# Designing a minibinder for the Lysinibacillus Ltp family lipoprotein

Target sequence: MENAPREHKLALQKAEQYAEMMSMSKAGIYDQLISEHGEKFPTDAAQFAIDNIVFDWKANALAKAEQYAEMMSMSNQAIYEQLISQHGEKFTAEEAQYAIDNLK

Starting binder: MVSEREEQYFEFLLVNFRKAFKLFEGRPVRIHFLIEDGDSVEEYEIEAANEEEFREKARELARRLAGLNLSEGALLHITAYPVVR

Predicted starting complex, target first:
Amino acid sequence: MENAPREHKLALQKAEQYAEMMSMSKAGIYDQLISEHGEKFPTDAAQFAIDNIVFDWKANALAKAEQYAEMMSMSNQAIYEQLISQHGEKFTAEEAQYAIDNLK
Amino acid sequence: MVSEREEQYFEFLLVNFRKAFKLFEGRPVRIHFLIEDGDSVEEYEIEAANEEEFREKARELARRLAGLNLSEGALLHITAYPVVR
């Protein structure tokens, strides 16, 4: 880690911020890091960030699910589809199922 | 009187803006809102330099969203981007 290029370390730091503050999925964070409208990291730096980040992705899926349930009054089925959608959240099916199973 | 649905959309947009604004350390934020309803995809975007500007634009978008005739299976996706300088 300490020998990684500066840009790789910065990408990892940004990934951790997105995971913590925006409750994003791992795949969603990758897209945010490389996006021409986002952070514009090179793909090798974004891949390094994703390969090295340690985070509770199931907890993030649950946090997003709670937001949809509480603020948008969405059904469990709609929330599940929202979480796995390739147009948005991009959580895995396992993460989304965990979120649905643990909604209040 | 403002509809309950309009207030839901407005608060949803505002919460996401506030998180992004803090994450981006006060830089302008671009909120991208995408609606997926069956085969239909509609996109909306708000760019704001601060919460005051965002609230005005978010109220207008929330009112528009509340007026849409969405199916119960419609999916609502929100993404935030920093405005790069």

All structures and binding effects described here were computed, and none were measured.

## Helix 1 and the strand contacts

The first candidate made the replacement F12->L in binder helix 1, where phenylalanine lay against target Q67, Y68, M71 and M72. It scored about level with the starting design, which remained the reference, the best design so far and the basis for the next candidate. Leucine reached only target Q67 and M72. New contacts from binder Q8 to target M72 and from the binder's L76 backbone to target Y68 may have offset the lost packing.

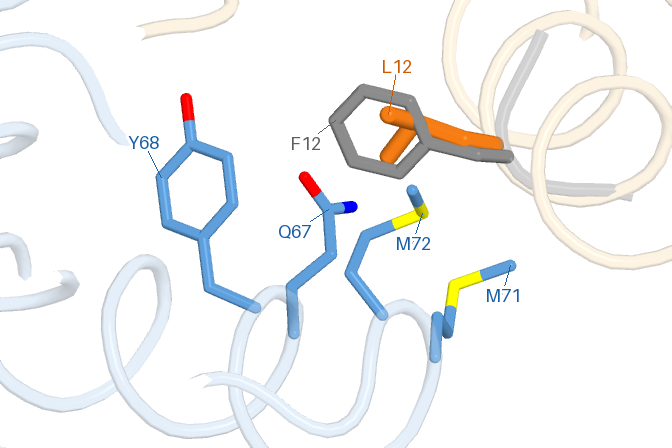
F12->L beside target Q67, Y68, M71 and M72, with the old side chain gray, the new one orange and target residues blue. Here and below, any dashes link polar atoms that lie close in one sampled model; some don't hold up in repeat predictions, and the text doesn't count them.

In binder strand 1, E36->D shortened a side chain that hydrogen-bonded to target S85. Predicted binding was essentially unchanged, and the replacement was dropped. Aspartate only grazed target H87. Binder H77 also lost its bond to target S85 but gained contacts with target G88 and E89, possibly in compensation.

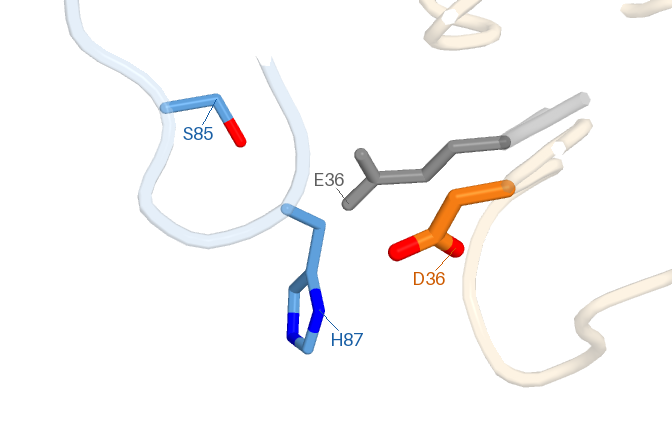
E36->D in the binder, with target S85 and H87.

L76->I altered a strand 3 residue whose backbone hydrogen-bonded to target Q82. The calculation had no real preference, so leucine stayed. Binder R5 lost its bond to the backbone of target M72, but the bond to target Q82 survived, presumably because it did not involve the replaced side chain.

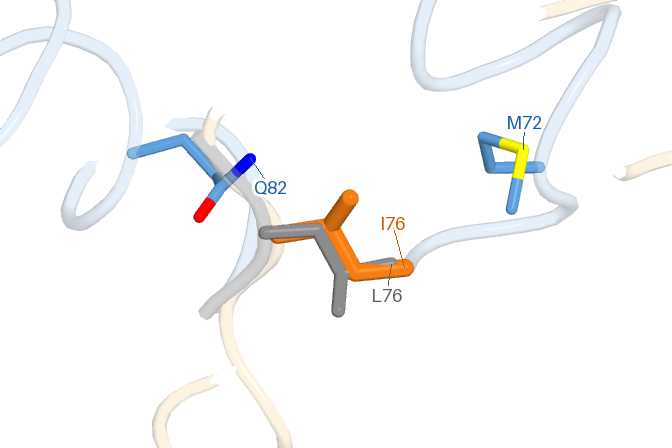
L76->I, with target M72 and Q82.

Back in helix 1, K19->P replaced a lysine resting on target M22. This candidate was predicted to bind worse and was set aside. Proline made only faint contact with target M21 and M22, although hydrogen bonds appeared elsewhere. Lost packing and proline's tendency to disrupt helices were both plausible causes.

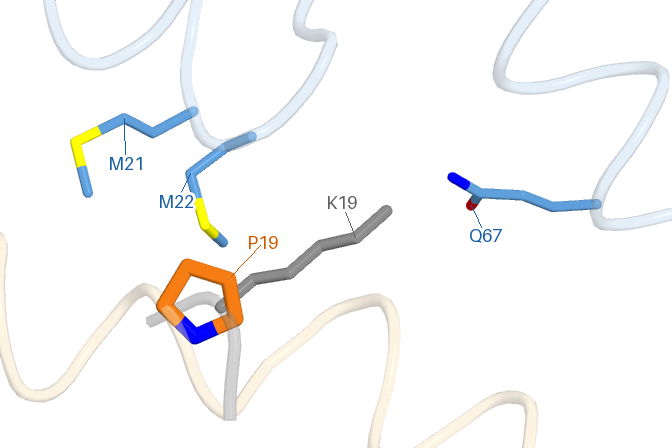
K19->P, with target M21, M22 and Q67.

One candidate combined F12->H, L76->A and Y81->F. Binder F12 had covered target Q67, Y68, M71 and M72, L76 had bonded through its backbone to target Q82, and Y81 had touched target Q32 and H37. The combination scored below the reference. Histidine hydrogen-bonded to target Q67 but lost M71, alanine kept the backbone bond, and phenylalanine added target G38. A polar ring may have suited the methionine-rich patch poorly, though its effect could not be separated from the others.

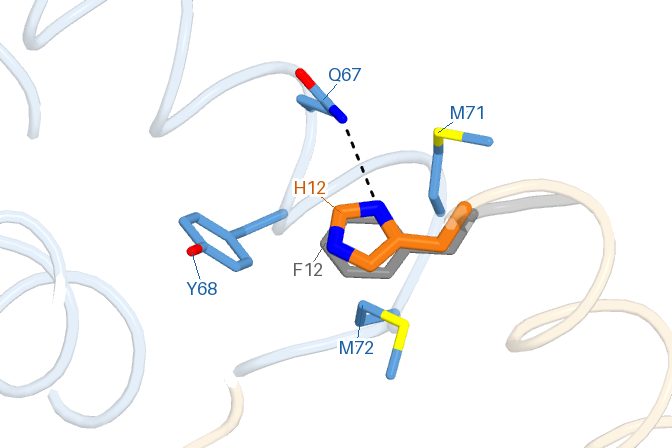
F12->H, with target Q67, Y68, M71 and M72.

## Strand 3 and the target's methionines

A80->Y put a large ring on strand 3, where alanine had offered only a backbone hydrogen bond to target Q32. The candidate was predicted to bind better and became the reference. Tyrosine kept that bond and settled against target M22, which binder L23 released, while binder N16 gained a hydrogen bond to target Q67. Aromatic rings pack well against methionine, which probably contributed to the gain.

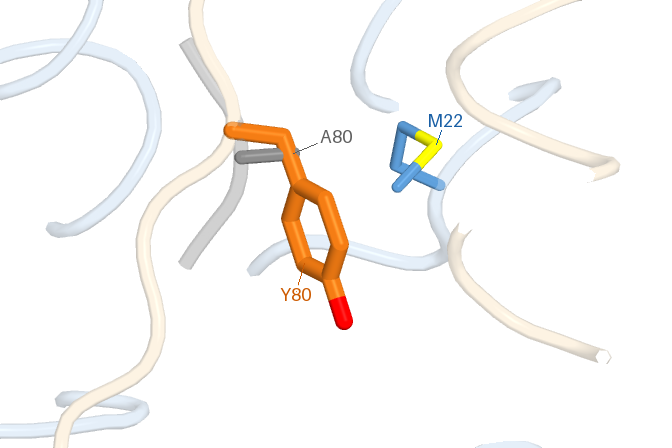
A80->Y, with target M22.

Q8->K and H77->L came together. Binder Q8 had hydrogen-bonded to target S73, and H77 had lain against target H87 and G88. The calculation disfavored the pair, and neither was kept. Lysine merely brushed target E70, and leucine retained only target G88. Binder F12 also lost target Y68 and M72, and V15 lost target M71, suggesting that helix 1 had loosened. Either replacement could have been responsible.

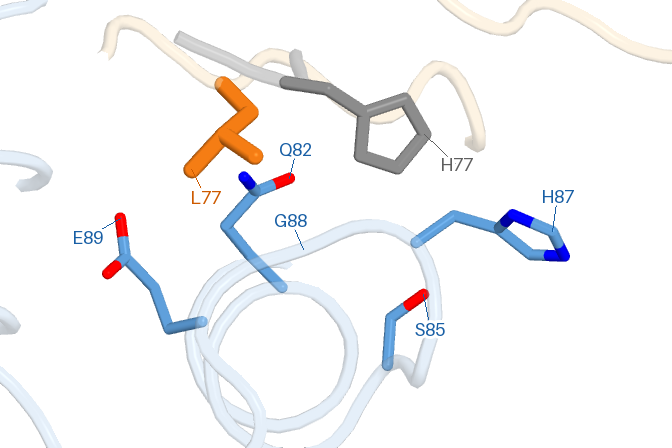
H77->L, with target Q82, S85, H87, G88 and E89.

F12->W and H77->F changed the binder rings that faced target Q67, Y68, M71 and M72 and target H87 and G88, respectively. Together they were expected to hurt binding, and the reference stood. Tryptophan kept the same partners, while phenylalanine traded target H87 for Q82 and S85. The bond from binder N16 to target Q67 disappeared. Extra bulk in the helix or the loss of histidine's polar ring might have explained the result.

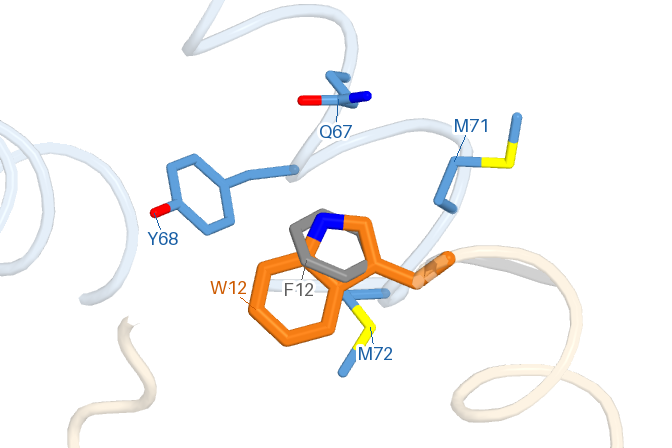
F12->W, with target Q67, Y68, M71 and M72.

## The target's H37 loop

H32->F changed a strand 1 residue with no lasting target contact. It scored about the same as the reference and was not retained. Phenylalanine reached target H37, but that contact alone apparently added little.

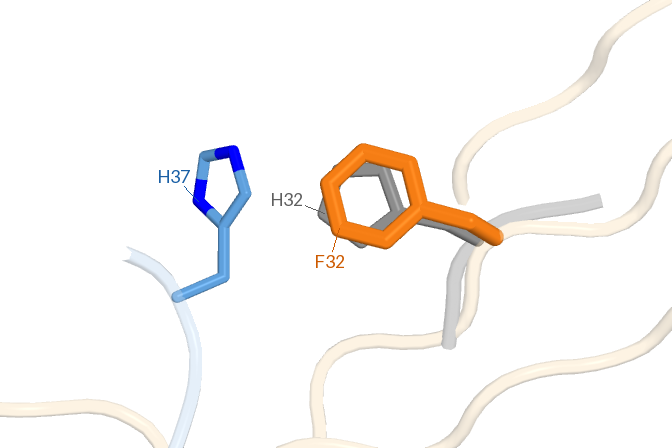
H32->F, with target H37.

On strand 3, P82->Q replaced a proline that only skimmed target H37. The replacement was expected neither to help nor to hurt, so proline remained. Glutamine and binder H32 both packed against target H37, among other gains. These may have been cancelled in helix 1, where binder N16, A20 and F24 lost contacts.

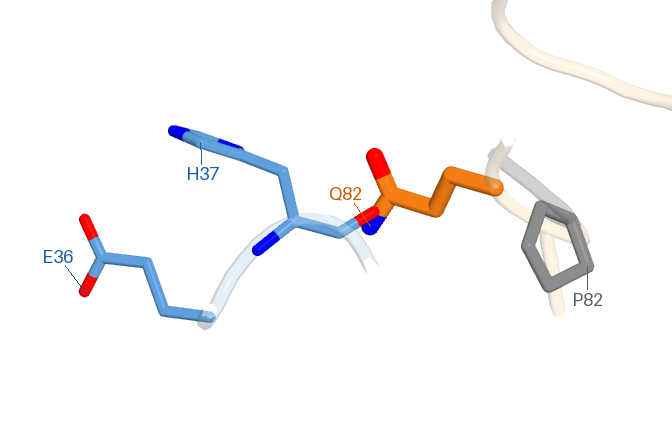
P82->Q in the binder, with target E36 and H37.

## The target's E81 region and the binder's periphery

L75->T and H77->Y altered strand 3, where leucine touched target E81 and histidine touched target H87 and G88. The candidate was predicted to bind worse and was discarded. Threonine scarcely reached target E81 and Q82, and tyrosine lay on target G88 and E89 without H87. Each replacement of binder H77 had thus lost target H87 in a disfavored candidate. This suggested a role for the histidine, although it was never changed alone.

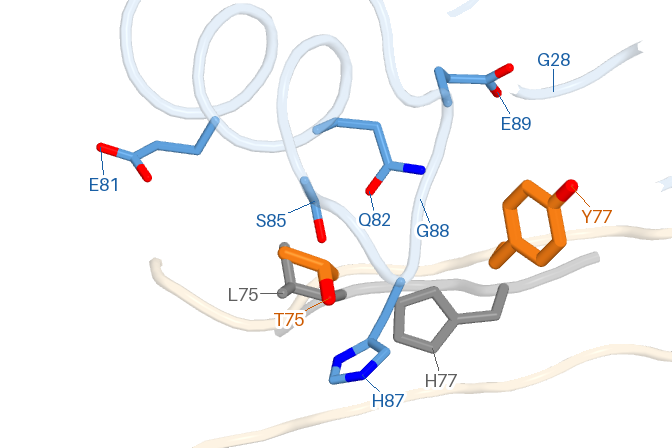
H77->Y and L75->T, with target E81, Q82, S85, H87, G88 and E89.

R64->E reversed a charge in binder helix 2, at a position with no stable target contact. The calculation was largely indifferent, and arginine stayed. Glutamate did not engage the target either, which likely explained the lack of effect.

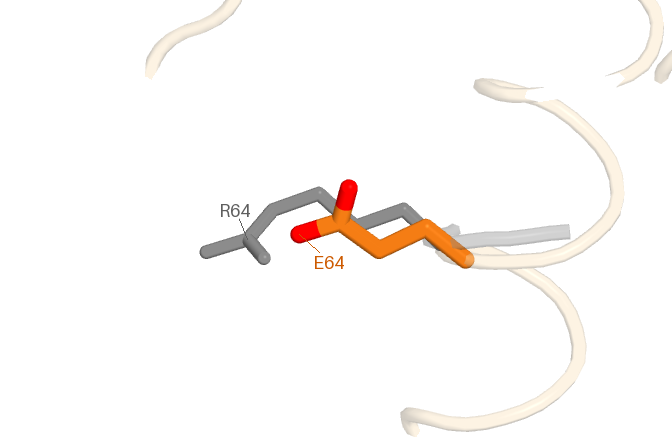
R64->E, with no target residue near enough to draw.

## Target loops and neighboring helices

Another candidate carried Q8->K, H32->F and P82->R. In the reference, binder Q8 hydrogen-bonded to target S73, H32 had no steady partner, and P82 grazed target H37. This candidate scored far above the reference, and all three replacements were carried forward.

Lysine kept the bond to target S73 and also leaned on target M72. Phenylalanine and arginine both packed against target H37, and arginine hydrogen-bonded to the backbone of target E36 despite the nearby positive charge of target K40. Binder H77 gained a bond to target Q82. Holding the H37 loop from two strands may have been important, but no single replacement could take the credit: H32->F alone had been neutral, and Q8->K had appeared in a disfavored pair.

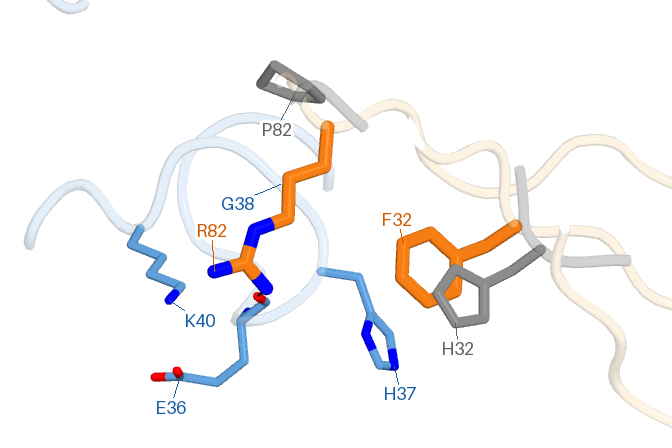
P82->R and H32->F, with target E36, H37, G38 and K40.

L23->Q was paired with E36->I. Binder L23 had nestled among target Q17, Y18, M21 and M22, while binder E36 now rested on target H87. The pair was predicted to bind far worse and was dropped. Glutamine lost target M22, whereas isoleucine still touched target H87. The hydrogen bonds from binder L76 to target Q82 and from binder R82 to target E36 both vanished. A polar amide in a largely hydrophobic patch may have unsettled the interface, though isoleucine could also have contributed.

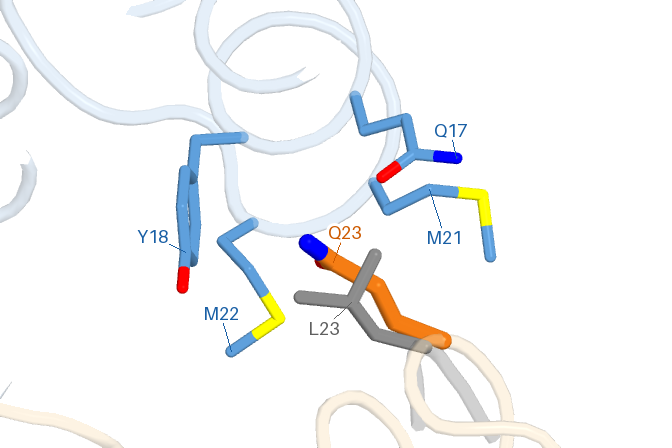
L23->Q, with target Q17, Y18, M21 and M22.

V41->I and L75->K changed a strand 2 valine touching target H87 and a strand 3 leucine touching target Q82. The calculation favored this candidate, and it became the reference. Isoleucine kept the same partner, while lysine lay along target E81 and Q82 and formed a salt bridge with E81. The charge pairing was the likelier source of the gain, but neither replacement was tested alone.

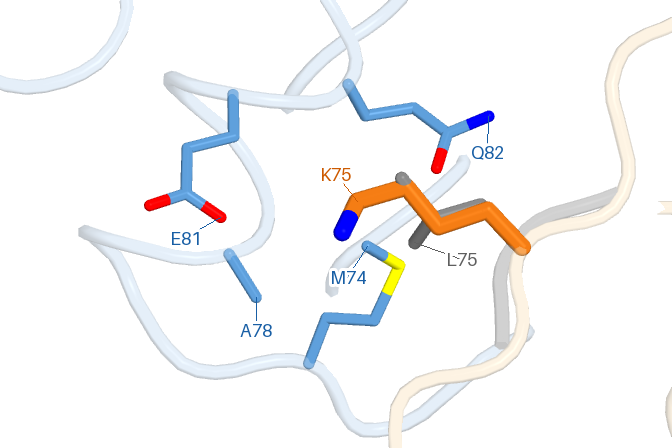
L75->K, with target M74, A78, E81 and Q82.

E36->M, Y81->H and P82's successor replacement R82->W were tried together. Binder E36 had touched target H87, and R82 had held target H37 and the E36 backbone. Binder Y81 had by then taken over Y80's contacts with target M22 and Q32. The candidate scored far below the reference. Methionine stayed on target H87, but histidine moved to target H37 and G38, and tryptophan only brushed target E39. Binder Y80 returned to target M22 and Q32, while L34 and I41 lost target H87. A shift of strand 3 and the loss of arginine's hold on the loop were plausible causes.

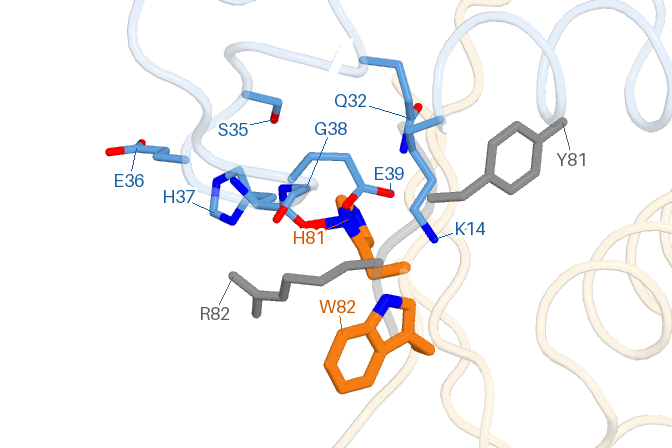
Y81->H and R82->W, with target Q32, S35, E36, H37, G38 and E39.

## The whole interface

The best design carried Q8->K, H32->F, V41->I, L75->K, A80->Y and P82->R. It was predicted to bind far better than the start, with a confidently modelled interface.

Final binder: MVSEREEKYFEFLLVNFRKAFKLFEGRPVRIFFLIEDGDSIEEYEIEAANEEEFREKARELARRLAGLNLSEGAKLHITYYRVVR

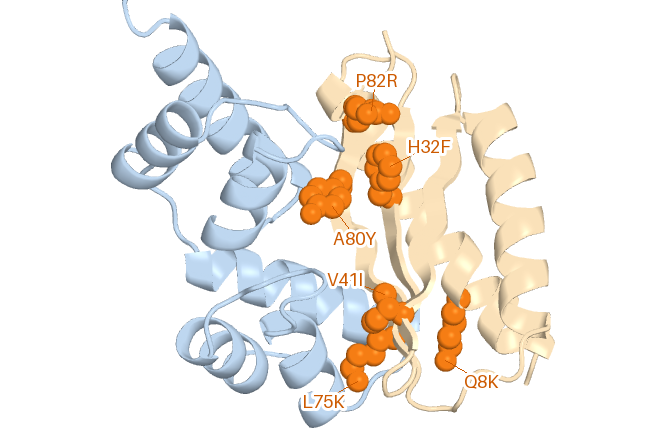
The final complex, with the target pale blue, the binder pale orange and side chains that differ from the start as orange spheres.

The predictions favored hydrophobic side chains on binder helix 1 facing the target's methionine pairs: F12 and V15 at the M71 and M72 patch, and L23 at M21 and M22. Leucine was tolerated at binder position 12, and the best design had a long hydrogen-bond donor, K8, reaching target S73.

On the binder's strands, the favored arrangement had a positive K75 opposite target E81, a polar ring at H77 against target Q82 and H87, and tyrosines at 80 and 81 spanning target H37 and M22. Aromatic F32 and hydrogen-bonding R82 held the target's H37 loop, while the strand 3 backbone bonded to target Q32 and Q82.

The calculation disfavored proline at binder position 19. On evidence from combined replacements only, it also argued against polar residues at 12 or 23, replacing H77, and giving up Y81 and R82 together.